Side-chain replacements in a minibinder against a bacterial EVE domain protein

The target was a bacterial EVE domain-containing protein.

Target sequence: MKTWLVNTNSKDKNGNPNAFKYMLRQNKAAAFYGKASEVDKIEKGDLVLLYHNKNRIISVGAVVTPYEGHDFSAMAKIEHWVDVNWLWKADFDSDFKPTNSINRNDIGITMVNGTVVNVSSQVSYKKLFAAIASHQNF

Its site combined a helical face (Y125, K126, F129, A130, I132, A133), neighbouring strands (A62, V64, N85, L87) and the C-terminal tail (Q136, F138). A 75-residue minibinder met this surface mainly through its second and third helices.

Starting binder: FGFSVDDSRKMTKEEYLKFLKDLYDFVKDSDELSDKDKDIIIKFIKLAKIPGKETDDLNSYAQLLINIIEIFLEN

Co-folded model of the target and the binder:
């Protein structure tokens, strides 16, 4: 099981600032144009942490379907994605700002350069799962 | 710890719910887990009753829960 940090690129001048809404709603982790192929290395059963910006993780999910070479694209002319079952998603206010995100530093993730980053050697899994559990009231 | 997923076939929803119940019973009765760790794991088992996608691969969810419990048992 590998763990991938997937950047929504919401503050990238050449990015799609609304792509995070699509990814959360459609159960996908996606990348676009020159970054599209970065998701191709993600495998079935891997973990995805959706990274929004400002050290905020907004969702955690397990990969159900890796990228299979689809010709269809929903958000951009060049788009690759993996299908994800989101275990947890942050809550958002009326301005679509996350209100209960996980801070990546709290779970040991210090290197975030890139759109899809293998963080398997950085992440503290016990801290990650404890943080998710604390964000859910049962 | 005595739980595994058969990758040769797809788990049915009924089999998955039984698997979750068996995991819950194991965790609750464990002598190796602290009460704090049991509380965290049980919250994950409850969360896993609501898969995010209708075409979900229940085998992948079951394997994730096994991996989580193994992480906690090793500490």
């Amino acid at each position: 099981m590998k763990t991938w940090l997937v950047n929504t690129n919401s503050k990238d001048k050449n990015g799609n600032p609304n792509a995070f809404k699509y990814m959360l709603r459609q159960n996908k982790a996606a990348a676009f144009y020159g970054k599209a192929s970065e998701v191709d290395k993600i495998e079935k059963g891997d973990l995805v942490l959706l990274y929004h910006n400002k050290n905020r993780i907004i969702s955690v999910g397990a990969v159900v379907t890796p990228y299979e070479g689809h010709d269809f694209s929903a958000m951009a002319k060049i788009e690759h994605w993996v299908d994800v079952n989101w275990l947890w998603k942050a809550d958002f206010d009326s301005d679509f700002k996350p209100t209960n995100s996980i801070n990546r530093n709290d779970i040991g993730i210090t290197m975030v350069n890139g759109t899809v980053v293998n963080v398997s050697s950085q992440v503290s899994y016990k801290k990650l799962f404890a943080a998710i559990a604390s964000h859910q009231n049962f | 710890f005595g739980f595994s997923v058969d990758d040769s076939r797809k788990m049915t929803k009924e089999e998955y719910l039984k698997f979750l119940k068996d995991l819950y019973d194991f965790v609750k009765d464990s002598d190796e887990l602290s009460d704090k760790d049991k509380d965290i794991i049980i919250k994950f088992i409850k969360l896993a009753k609501i898969p995010g996608k209708e075409t979900d691969d229940l085998n992948s969810y079951a394997q994730l829960l096994i991996n989580i419990i193994e992480i906690f048992l090793e500490n």

All structures and binding changes here were computed by a predictive model rather than measured. Each step altered the best binder so far, called the baseline.

Step 1. Replacing D with M at position 37 was predicted to compromise binding. In helix 2, the aspartate had formed a salt bridge with target K126, which methionine cannot do, and the variant could not be placed reliably. The starting binder remained the baseline.

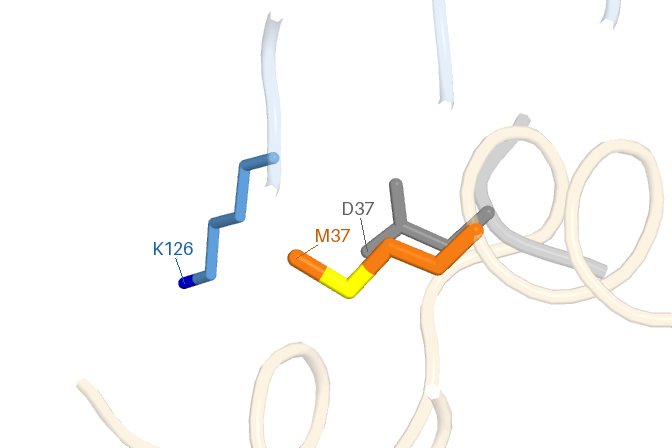
D to M at position 37 near target K126, with the old side chain gray, the new one orange and target residues blue. The close-ups each come from a single predicted structure, whose polar contacts are dashed; the description keeps to bonds found in a majority of the models.

Step 2. I to N at position 40 yielded a binder expected to grip less firmly, and was dropped. Isoleucine, in helix 2, had rested on target A130, while asparagine reached both A130 and A133. Alanine methyl groups offer an amide no hydrogen bonds, which probably outweighed the wider contact.

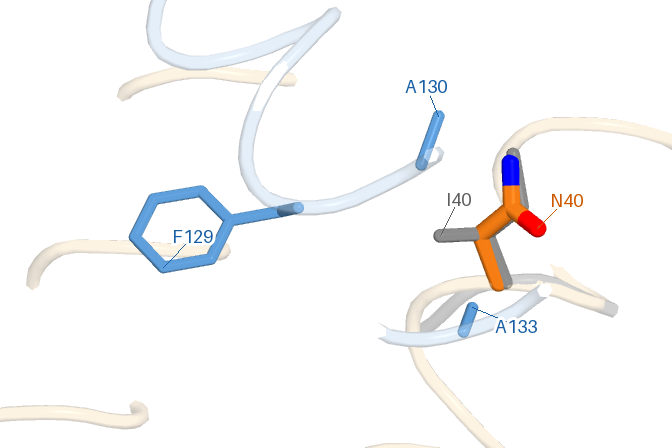
I to N at position 40, with target F129, A130 and A133.

Step 3. With I to F at position 40 and Y to H at position 61, predicted recognition deteriorated sharply. The original residues had touched target A130 and the N85/L87 strand, respectively. No trustworthy pose emerged to show which replacement was responsible, and neither was kept.

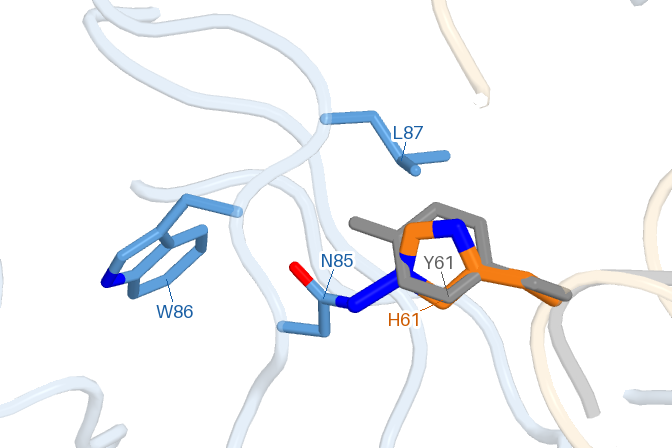
Y to H at position 61, with target N85, W86 and L87.

Step 4. Replacing L with A at position 20 greatly improved predicted binding and set a new baseline. Neither side chain at this helix 1 position touched the target consistently, and binder Y61 lost its contact with target N85. The contacts did not explain the gain, though a smaller residue may have let the binder's helices settle differently.

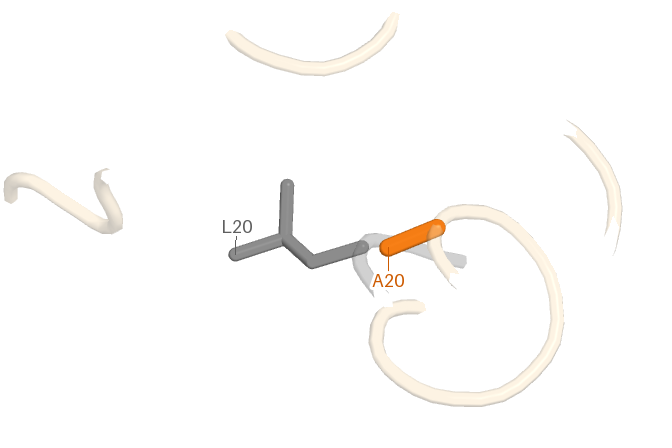
L to A at position 20, with no target residue close enough to draw.

Step 5. I to V at position 68 gave a much weaker modelled grip, and was discarded. Both residues lay against target F129 from helix 3, and binder K43 and Y61 even picked up contacts with target A133 and N85. Valine, one carbon smaller, presumably covered the aromatic ring less snugly.

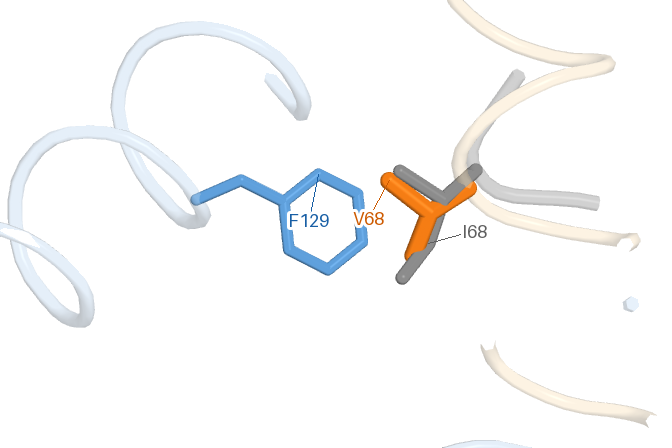
I to V at position 68, with target F129.

Step 6. With L to F at position 64, computed recognition fell steeply, so leucine stayed. It had leaned from helix 3 onto target L87. Phenylalanine kept that contact and added target F129, while binder I71 reached target M1. The rigid ring may have been too bulky for the helix to sit well.

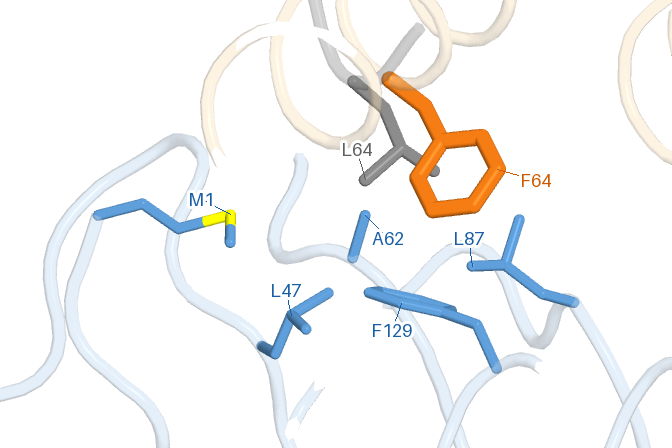
L to F at position 64, with target M1, L47, A62, L87 and F129.

Step 7. Replacing K with L at position 43 was predicted to impair binding severely, and was not retained. Lysine, in helix 2, had lain against target F138, and leucine added A133. Binder L47 gained target Q136, while binder Y61 left L87 to hydrogen bond with N85. These contacts gave no clear explanation, although a long, charged side chain may better suit the target's C-terminus.

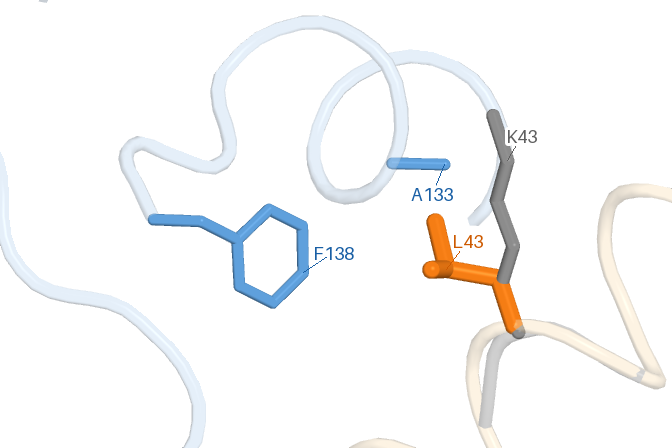
K to L at position 43, with target A133 and F138.

Step 8. F to D at position 72 produced a far looser predicted grip, and was set aside. The helix 3 ring had covered target K126 and F129, whereas the aspartate variant had no dependable pose. Any attraction to the lysine apparently could not make up for the lost nonpolar surface.

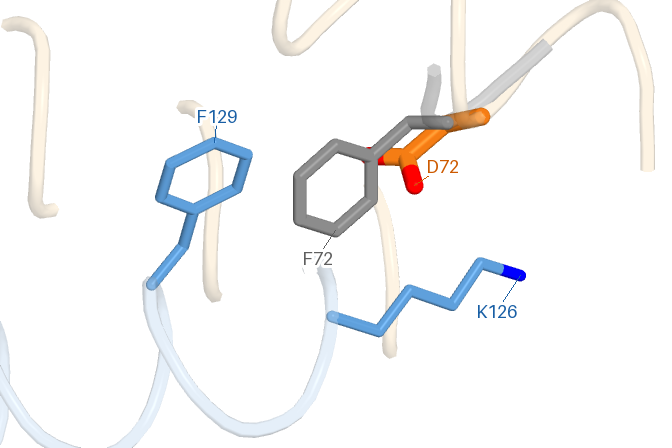
F to D at position 72, with target K126 and F129.

Step 9. With F to N at position 44, predicted recognition improved, and the variant became the baseline. Phenylalanine had contacted target F129 and I132 from helix 2. Asparagine gave up I132 but stayed against F129 and hydrogen bonded to its backbone, plausibly satisfying a polar group that the ring could not.

The wider interface shifted too. Binder L47 reached target W88, D57 made a backbone hydrogen bond to N85, and K43 moved from F138 to A133. Binder Y61 left target L87, and the salt bridge from D37 to K126 disappeared, so that ion pair was evidently dispensable here.

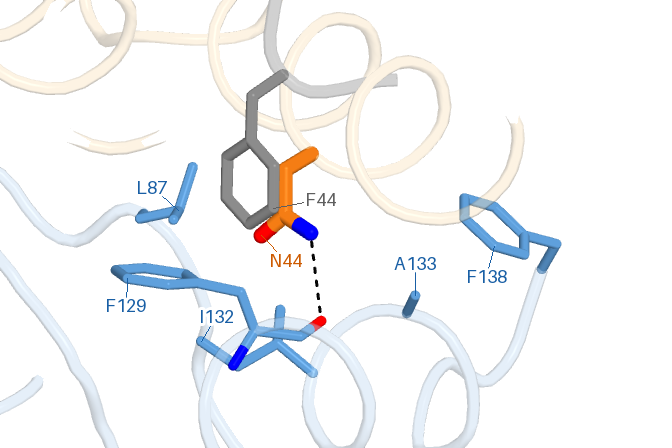
F to N at position 44, with target L87, F129, I132, A133 and F138.

Step 10. Replacing F with D at position 72, now on the new baseline, greatly compromised predicted binding. Phenylalanine had still been lying over target K126 and F129, and aspartate again left the complex uncertain. The ring was retained.

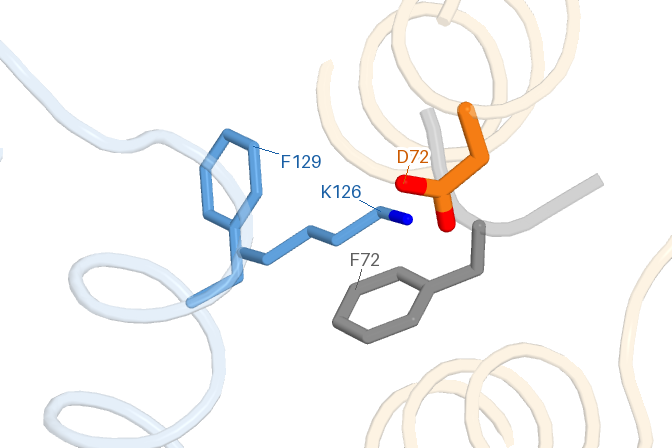
F to D at position 72 on the updated baseline, with target K126 and F129.

Step 11. D to Q at position 56 yielded a weaker computed grip, and was dropped. Neither residue in this binder loop made a lasting target contact, so the interface left the result unexplained.

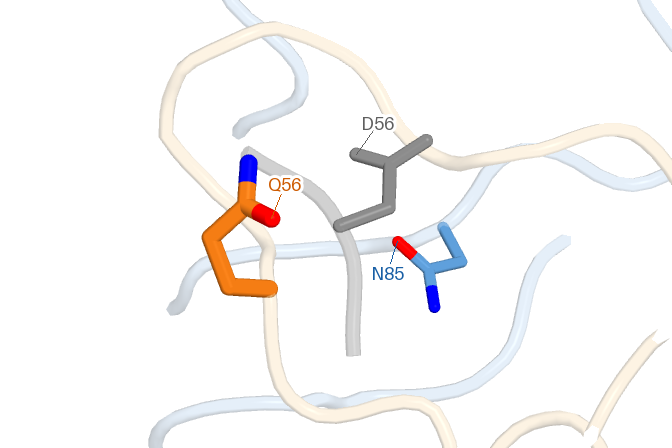
D to Q at position 56, with target N85.

Step 12. With P to K at position 51 and D to E at position 57, predicted recognition improved, and both entered the baseline. Proline had made no stable target contact, whereas lysine reached from helix 2 onto target L87. In the loop, glutamate kept the V64 contact and backbone hydrogen bond to N85, but lost aspartate's salt bridge with target K44.

Binder I40 also gained target A133, and binder K43 and I50 met F138. Removing a helical proline may have helped, but neither replacement could be credited alone.

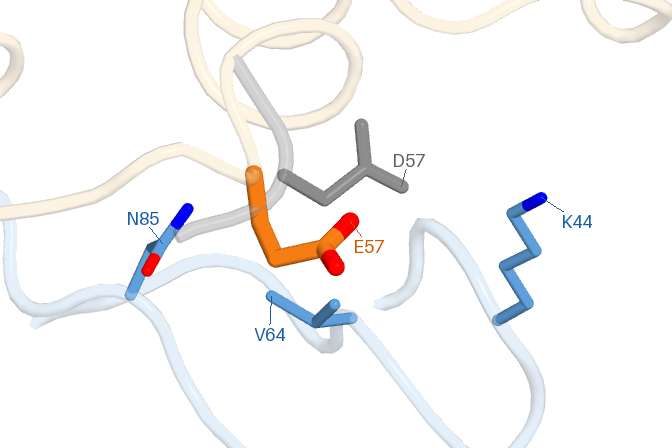
D to E at position 57, with target K44, V64 and N85.

Step 13. Replacing K with R at position 51 left predicted binding essentially untouched, so lysine stayed. Both rested on target L87, and arginine added a hydrogen bond to its backbone. Their shared aliphatic stem probably mattered more than the tip.

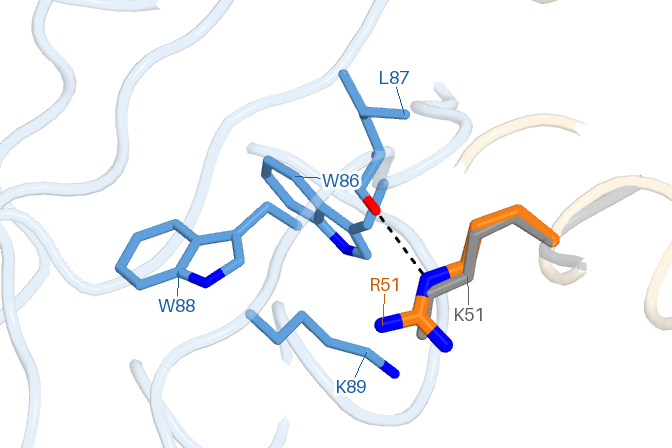
K to R at position 51, with target W86, L87, W88 and K89.

Step 14. Y to H at position 61 gave a binder expected to grip about as firmly, and the baseline stood. Tyrosine, in helix 3, had by now settled against target N85 and W86, hydrogen bonding to the W86 backbone. Histidine kept only N85, but binder T55 gained packing and a hydrogen bond there, perhaps compensating. This tolerance hinted that F40 had been the problem in step 3, although the baseline had since changed.

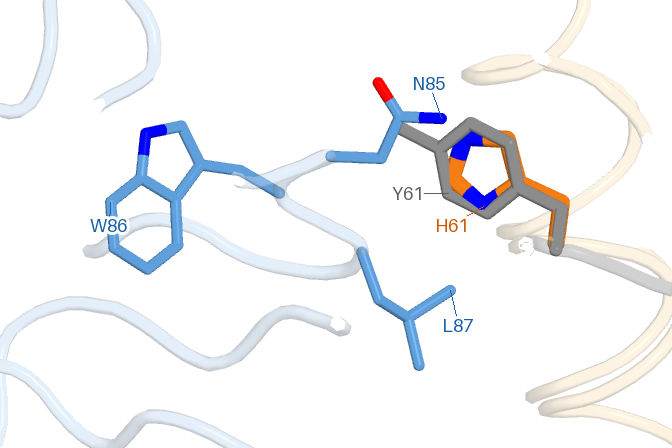
Y to H at position 61, with target N85, W86 and L87.

Step 15. With Y to L at position 61 and F to H at position 72, modelled recognition deteriorated markedly, and the pair was rejected. Tyrosine had engaged target N85 and W86, and phenylalanine K126. Leucine cannot make tyrosine's hydrogen bond and histidine offers less nonpolar surface, but no convincing pose emerged and their effects could not be separated.

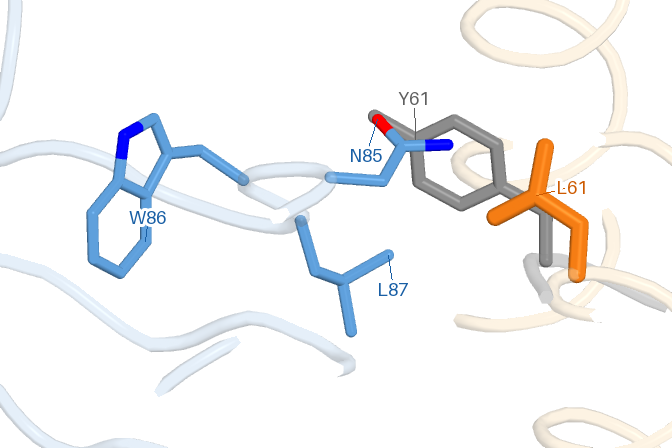
Y to L at position 61, with target N85, W86 and L87.

Step 16. Replacing K with L at position 46 and F with Y at position 72 left predicted binding about level, and neither was adopted. Leucine lay on target F138 as lysine had. Tyrosine preserved the ring contact with target K126 and added a hydrogen bond to its backbone, with no net benefit for the pair.

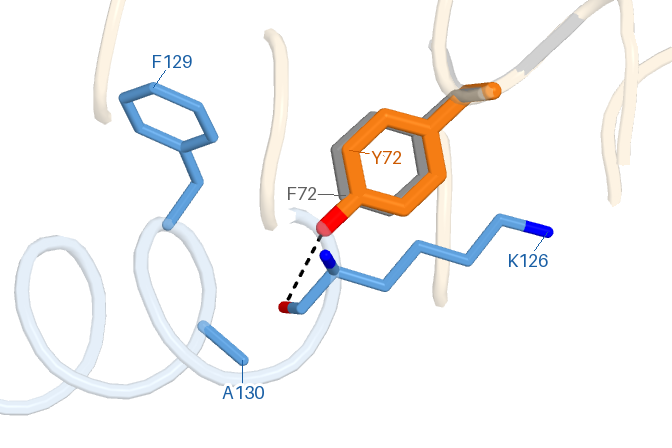
F to Y at position 72, with target K126, F129 and A130.

The best design was the step 12 baseline, carrying A20, N44, K51 and E57. It had a confidently modelled interface and was predicted to bind far better than the starting binder.

Final binder: FGFSVDDSRKMTKEEYLKFAKDLYDFVKDSDELSDKDKDIIIKNIKLAKIKGKETDELNSYAQLLINIIEIFLEN

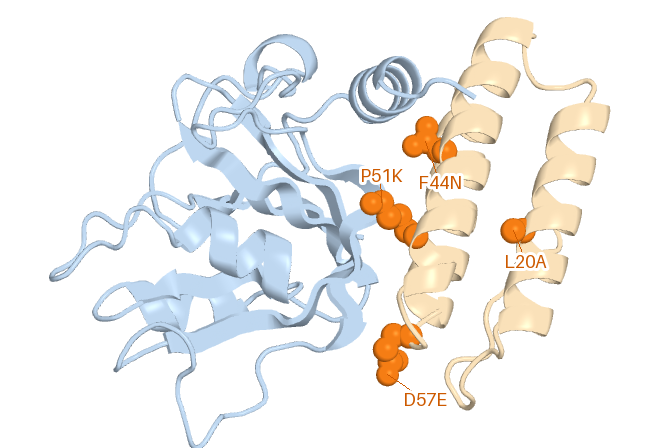
The final complex, with the target pale blue, the binder pale orange and side chains differing from the start as orange spheres.

Overall, the predictions favored a closely fitted nonpolar core. Binder I40, I68 and I71 surrounded target F129, while L47 and L64 covered target L87. Position 44 did better with a small amide bonding to the F129 backbone than with a ring. Position 72 appeared to need a large aromatic over target K126, and position 43 preferred lysine to leucine beside F138.

Along the target's strands, the predictions supported a long basic side chain at binder position 51, introduced together with E57, and a polar ring at 61. Away from the interface, they strongly favored alanine over leucine at 20. They argued against asparagine at 40, shrinking 68, enlarging 64, placing an acid at 72, and the neutral replacements tried for D37 and D56. Extra contacts or hydrogen bonds alone were no guarantee of better predicted binding.